# Side chains at a minibinder interface with a CBS domain-containing protein

The target was a CBS domain-containing protein from Streptomycetaceae.

Target sequence: MTIPFPHPARPGHGLTVADAMDPCDYQIADDSTVDQANDIFLSAHVEYLVVRGHDGRCEGLVTQPGLHSFLTRSWYTDRTAISSMVHQQGPFTWPGMGLRLAAVAMRIKHLAVWPVVDEDGYLLGVLTAGRAAALLATPSA

Starting binder sequence: SGEEEEAAIREFIRRAIKELQGLIAALKKEPNEGDSPNKRESIRLVNFVKLKISGLVRVDFVDASLTKKQLAERMKELIEELREQLQ

This is the structural model for those sequences.
Amino acid sequence: MTIPFPHPARPGHGLTVADAMDPCDYQIADDSTVDQANDIFLSAHVEYLVVRGHDGRCEGLVTQPGLHSFLTRSWYTDRTAISSMVHQQGPFTWPGMGLRLAAVAMRIKHLAVWPVVDEDGYLLGVLTAGRAAALLATPSA
Amino acid sequence: SGEEEEAAIREFIRRAIKELQGLIAALKKEPNEGDSPNKRESIRLVNFVKLKISGLVRVDFVDASLTKKQLAERMKELIEELREQLQ
Repeated sequence: MTIPFPHPARPGHGLTVADAMDPCDYQIADDSTVDQANDIFLSAHVEYLVVRGHDGRCEGLVTQPGLHSFLTRSWYTDRTAISSMVHQQGPFTWPGMGLRLAAVAMRIKHLAVWPVVDEDGYLLGVLTAGRAAALLATPSA
Repeated sequence: SGEEEEAAIREFIRRAIKELQGLIAALKKEPNEGDSPNKRESIRLVNFVKLKISGLVRVDFVDASLTKKQLAERMKELIEELREQLQ
């Protein structure tokens, strides 16, 4: 069975982030370089990587377009640590957050992907804007 | 556009109020003391909403030291502040 039911479902209430979140396939340490992250994007064909700190907590995520945009600045190289890119990415969402509220929050902040964390900040999965929209478009869901 | 962004912010506020009201009702059915999933969810939602709405600088964050009655009162205060922002 999957992760324990994180919150008791209130009868008749709508979907939550837990209902829509997906497993995160790839994580990378925050002291990894831009070059190392790029190698993973190319070899694993993933659209994002979740960045974890030394203590294992989620610090944010990076995307391949984000890496390319970062490298257009003359002060940084492919050996720069990923931690430079994830500064100030919180707060993250959590399994019990209402899915419609989360989707609106994502729209306001222009988030395509949002890490889902437990109460201690450890990664549980990710919520994508596409997955949230798909689930919310289902009449009974 | 500015109209679409304002509409999204207003939708966020309305949905946050609805979630807070539902949690207040749930907390009222529980014993005042002790932990519960609804108490934990309420704390997390209150603090998230406060971080997202910069105009709430006078409302301290909440934590598990509050009783459910105290937490519900803080949630009612937050709802009043959110309603003011809809005007």

Every structure and outcome here was computed, and none was measured at the bench.

## Helix 2 and the target's W94

The first variant, L45→W in the binder's second helix, was predicted to be strongly deleterious. In the starting design, L45 lay against the target's W94, an aliphatic side chain meeting an aromatic ring. With tryptophan in its place, the binder could no longer be positioned reliably on the target. Both residues are hydrophobic, so the likely problem was shape: a broad, rigid indole may not have fitted where leucine did. The starting design remained the parent sequence, the best so far and the basis for the next mutation.

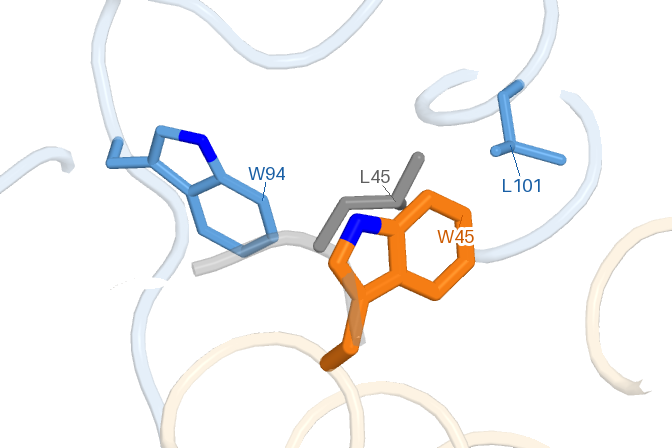
Binder mutation L45→W beside the target's W94 and L101, with the old side chain gray, the new one orange and target residues blue. Dashes in these pictures mark polar contacts in a single prediction; the text goes by what most predictions agree on, which may be fewer bonds.

E41→I, one turn earlier on the same helix, ranked far worse than the parent sequence and was dropped. The glutamate had made a hydrogen bond to the target's W94 while resting against both that residue and G96. Isoleucine offers nonpolar surface, but its side chain cannot form a hydrogen bond. Losing that polar link was a plausible cause, although the variant's complex was too uncertain to show what the isoleucine did.

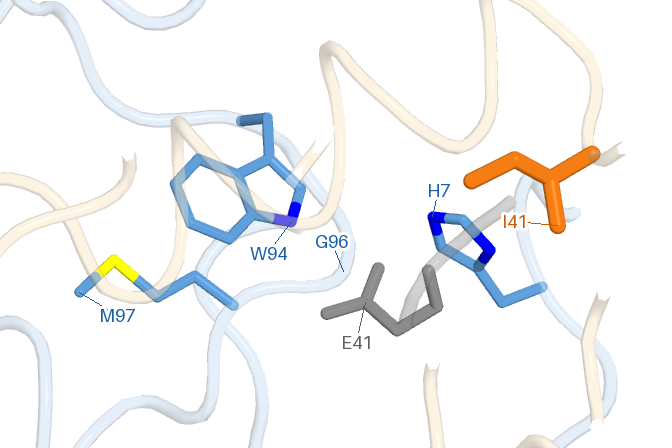
E41→I, overlaid on the parent's pose, with the target's H7, W94, G96 and M97.

With L45→G, predicted binding was much weaker, and the parent sequence was retained. Glycine removed the side chain that had met the target's W94, and no dependable binding mode remained. It also tends to destabilize helices, which may have added to the cost. Taken with the tryptophan variant, this suggested that position 45 needed a side chain of about leucine's size.

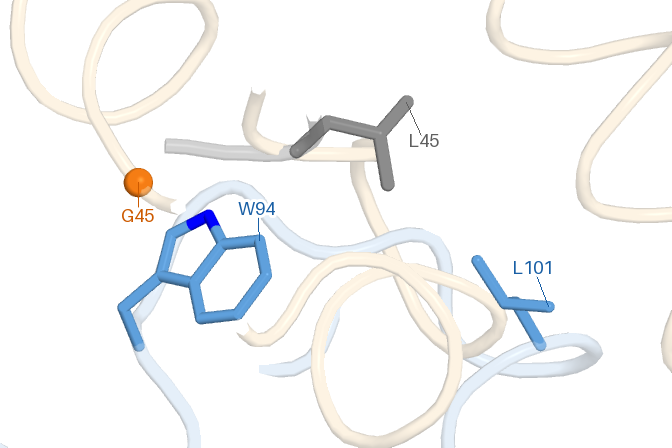
L45→G, superimposed on the parent's pose, near the target's W94 and L101.

## Helix 1 opposite the target's R100 and L101

On the binder's first helix, A16→L was expected to give a much weaker binder and was not kept. A16 only grazed the target's L101, and a larger hydrophobic residue might in principle have extended that contact. Instead, the prediction failed to settle on a complex. The alanine may have mattered because it was small, letting helix 1 lie close to its neighbors.

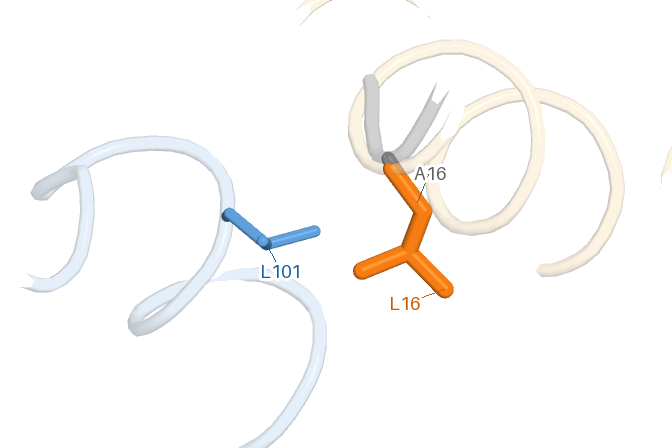
A16→L, placed on the parent's pose, next to the target's L101.

The neighboring mutation R15→K ranked far worse, leaving the parent sequence unchanged. Binder R15 had leaned on the target's R100 and L101, which put its positive charge close to that of R100. Lysine kept the charge but gave up the flat guanidinium group, and the variant had no trustworthy placement. One reading is that arginine's packing had partly offset the repulsion in a way that lysine could not.

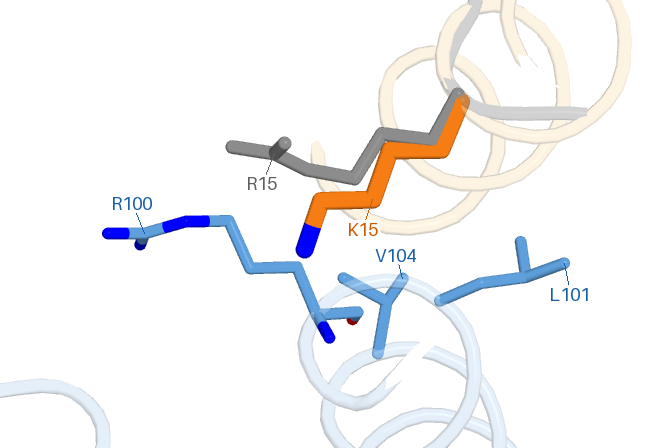
R15→K, overlaid on the parent's pose, with the target's R100, L101 and V104.

At the same position, R15→E was predicted to be beneficial, and this variant became the parent sequence. Glutamate preserved the contacts with the target's R100 and L101 while removing the close approach of like charges. A turn farther along, binder E19 gained a hydrogen bond to the target's H13. No salt bridge between E15 and R100 appeared in the model, so the improvement was most simply read as relief of repulsion with the packing intact, perhaps helped by the new hydrogen bond.

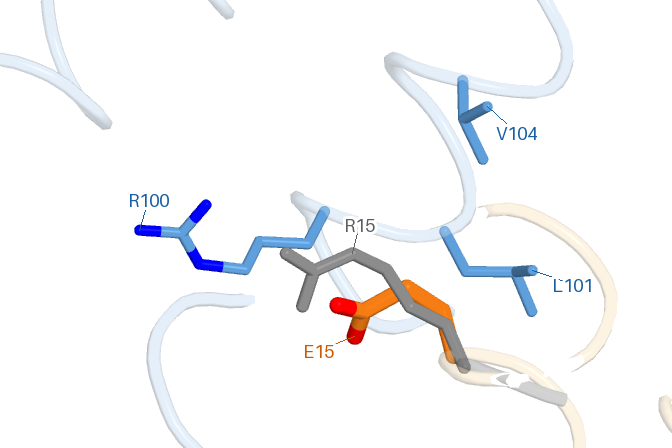
R15→E alongside the target's R100, L101 and V104.

## The middle of helix 2

F48→R, made with E15 now in place, was predicted to be highly deleterious and was discarded. The binder's phenylalanine had nestled among the target's P91, W94, M97 and W114, a largely nonpolar group well suited to an aromatic ring. The arginine variant yielded no convincing complex. Placing a charge there would mean stripping away its water with no opposite charge among those residues to compensate, which probably compounded the loss of the ring.

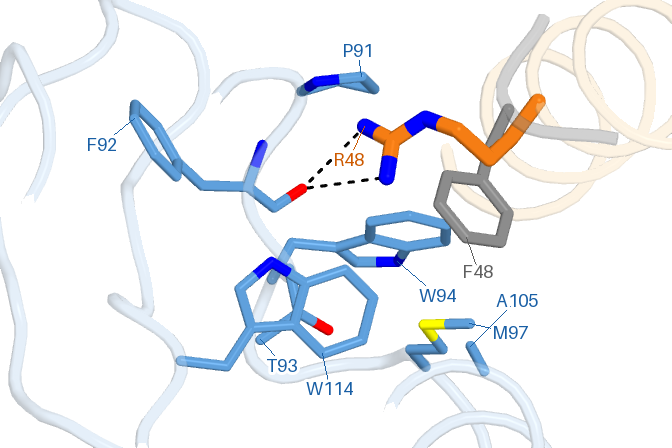
F48→R among target residues including P91, W94, M97, A105 and W114.

## Along the face of helix 1

E19→W was predicted to be neutral. In the parent sequence, binder E19 hydrogen bonded to the target's H13 and touched L101, whereas the tryptophan lay against the target's G12 and G98. Glycines leave the backbone exposed for a flat ring to rest on, and this new packing may have roughly repaid the contacts that were lost. With no net gain, E19 stayed.

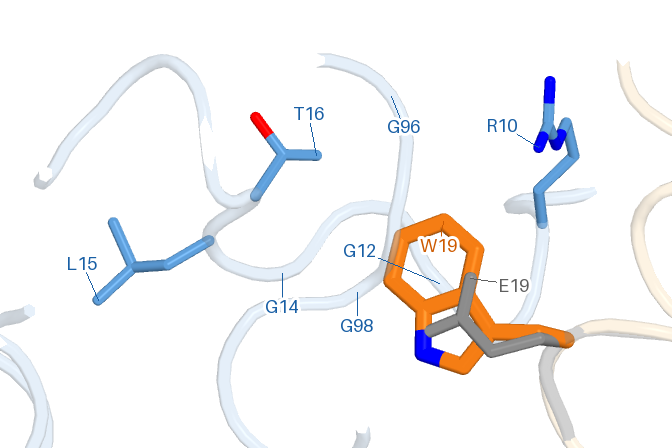
E19→W with nearby target residues, among them R10, G12, G96 and G98.

E15→D ranked worse than the parent sequence, so glutamate was kept. Aspartate carries the same charge on a side chain one methylene shorter. It still touched the target's L101 but no longer reached R100, and the hydrogen bond from binder E19 to the target's H13 disappeared too. Negative charge alone thus seemed insufficient at position 15, where length also appeared to count.

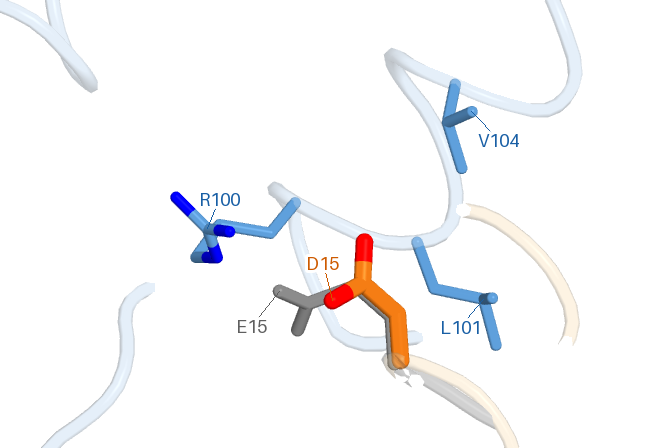
E15→D facing the target's R100, L101 and V104.

For A16→Q, predicted binding was far weaker, and the mutation was set aside. Where alanine had just brushed the target's L101, glutamine left the binder's position unresolved. A polar replacement had now fared as poorly as the hydrophobic leucine, which pointed to bulk as the shared problem. A light contact does not necessarily mean there is room to fill.

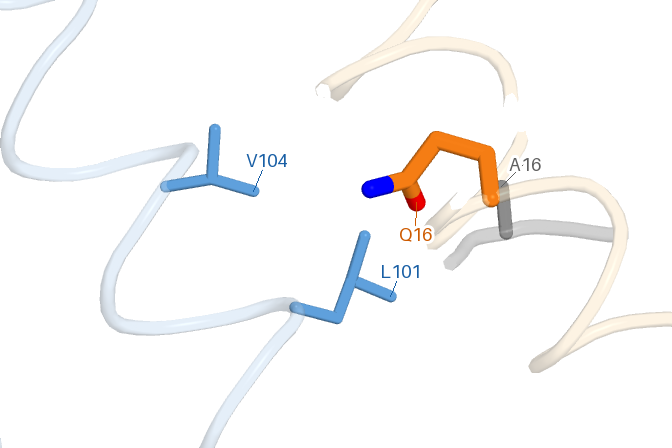
A16→Q, superimposed on the parent's pose, by the target's L101 and V104.

Nearer the start of helix 1, A8→Q ranked about level with the parent sequence and was not carried forward. Glutamine rested on the target's I108, as alanine had. Elsewhere, binder E19 lost its hydrogen bond to the target's H13 and binder R44 lost its packing against the target's E119, while the like-charge pairing of binder K52 with the target's K109 also went away. These changes may have offset one another. Unlike position 16, this alanine site accommodated a longer side chain.

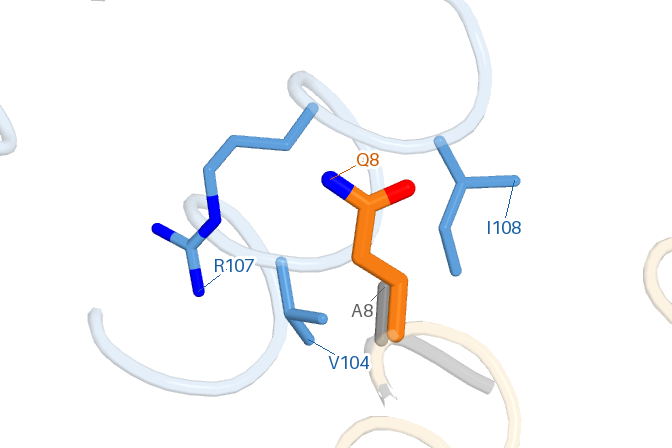
A8→Q beside the target's V104, R107 and I108.

## Around the target's I108 and K109

K52→I, on helix 2, was expected to make a stronger binder and joined E15 in the parent sequence. The lysine had held its positive charge near the target's K109, and isoleucine packed against that residue instead. A lysine has a long hydrocarbon stem beneath its charged tip, so it can be a reasonable partner for a nonpolar side chain. Binder F48 also gained a contact with the target's A105, although binder A8 lost touch with the target's I108 and binder E19 lost its hydrogen bond to the target's H13. Exchanging repulsion for packing apparently outweighed those losses.

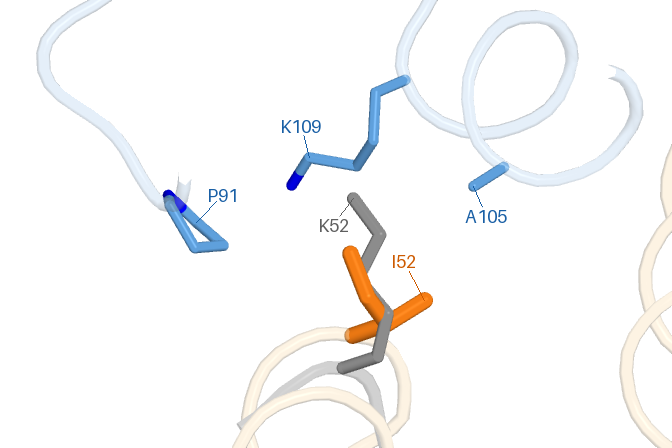
K52→I with the target's P91, A105 and K109.

E5→M, near the binder's N terminus, left predicted binding essentially unchanged. The glutamate had no consistent partner on the target, while methionine reached the target's I108. The pairing was chemically sensible, but a flexible side chain at the edge of an interface may bury too little surface to matter. The parent sequence kept E5.

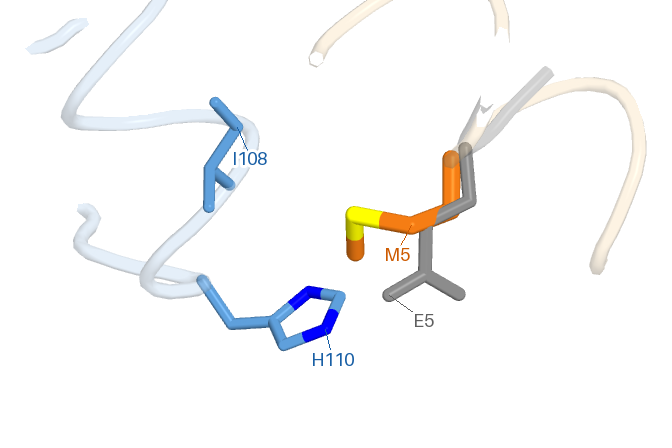
E5→M near the target's I108 and H110.

## A binder loop, helix 3 and helix 1

The loop mutation D60→P was predicted to be neutral and was not adopted. Neither aspartate nor proline made lasting contact with the target. Proline restricts the backbone and can stiffen or strain a loop, but any such effect did not register in the ranking.

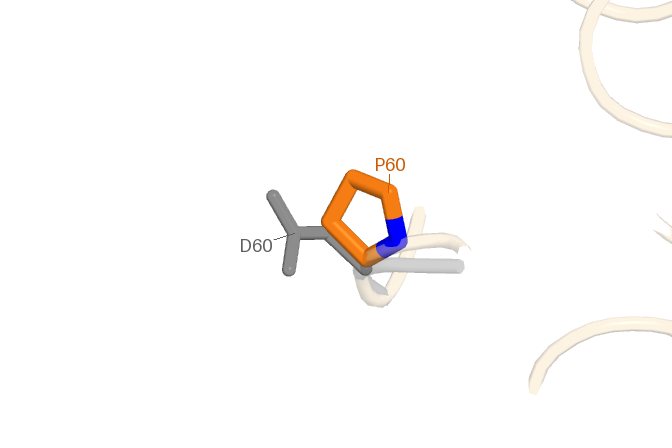
D60→P, with the parent binder overlaid on the variant's pose and no target residue close enough to draw.

In helix 3, K69→R ranked about the same as the parent sequence, which kept its lysine. The exchange preserved a positive charge at a position where neither side chain engaged the target consistently. Swapping these two residues in the other direction had been very costly at position 15, so whether a mutation was conservative depended on its surroundings.

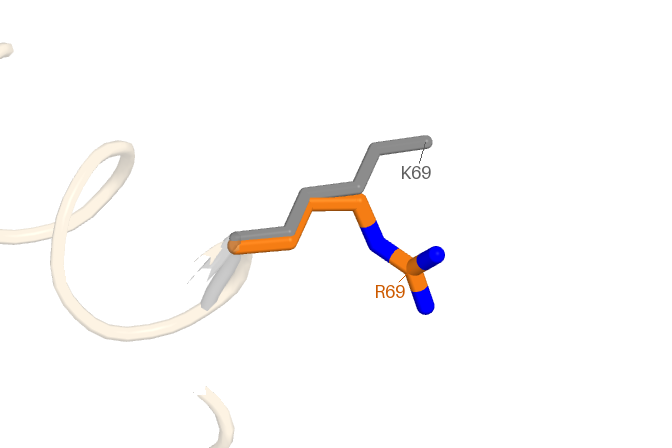
K69→R, with the parent binder superimposed on the variant's pose and no target residue within drawing range.

Back on helix 1, E15→K was predicted to be deleterious, and glutamate was retained. E15 had lain against the target's R100 and L101, whereas lysine held no stable contact with the target. The salt bridge between binder E11 and the target's R107 was lost as well. Repulsion from R100 could have turned the lysine away and disturbed the adjacent turn of helix. This fitted the other variants at position 15, which suggested that both charge and packing mattered.

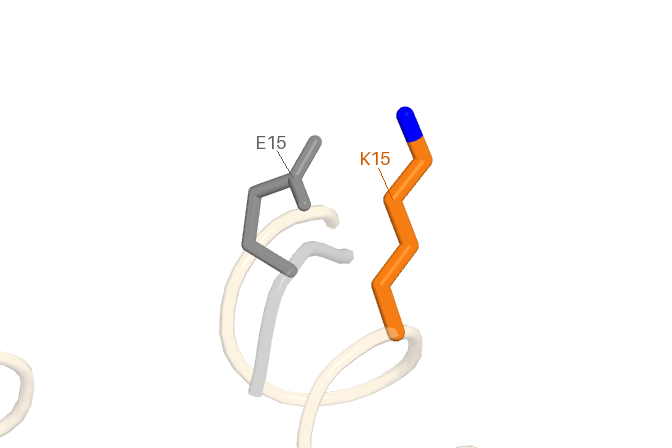
E15→K, with the parent binder placed on the variant's pose and no target residue near enough to be shown.

## The interface as a whole

The best design carried R15→E + K52→I and ranked far better than the starting design. Each mutation had been beneficial in the predictions as a single step, and each removed a positive binder charge from beside a positive target residue.

Final binder sequence: SGEEEEAAIREFIREAIKELQGLIAALKKEPNEGDSPNKRESIRLVNFVKLIISGLVRVDFVDASLTKKQLAERMKELIEELREQLQ

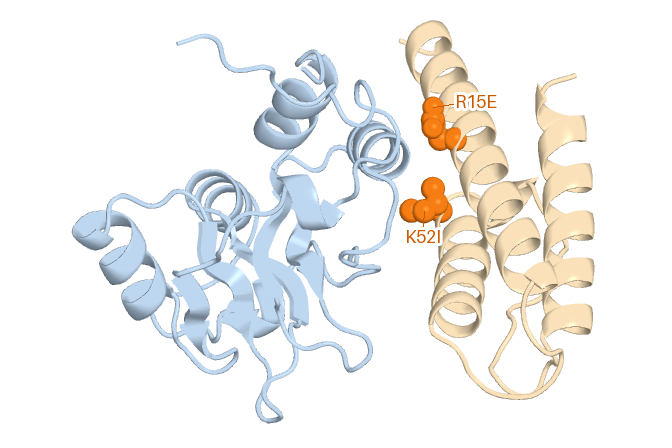
The whole final complex, with the target pale blue, the binder pale orange and the side chains changed by R15→E + K52→I shown as orange spheres.

Its interface was predicted with confidence. Binder helix 1 ran along the target's helix: I9 met the target's I108, F12 spread over the target's L101, V104, A105 and I108, and E11 touched the target's V104 while forming a salt bridge with R107. Binder helix 2 covered the adjoining loops, with E41, R44, L45 and F48 gathered around the target's W94 and L51 against the target's P91. Binder R40 formed a salt bridge with the target's E119, and binder R44 hydrogen bonded to the backbone of the target's D118. The binder's I9, E11, F12, R40, R44 and L51 were never mutated, so their importance rested on modelled contacts alone.

Around the target's W94, the predictions favored an aromatic ring at binder position 48, a leucine-sized hydrophobic residue at 45 and a hydrogen-bonding glutamate at 41. Opposite the target's R100 and L101, they favored an acidic side chain with glutamate's reach at 15 and a residue as small as alanine at 16. Beside the target's K109, they preferred nonpolar isoleucine at 52, while the changes tried at 5, 8, 19, 60 and 69 made little difference. They disfavored positive charge at 15, 48 or 52, added bulk at 16, a nonpolar replacement at 41, and a much larger or smaller residue at 45.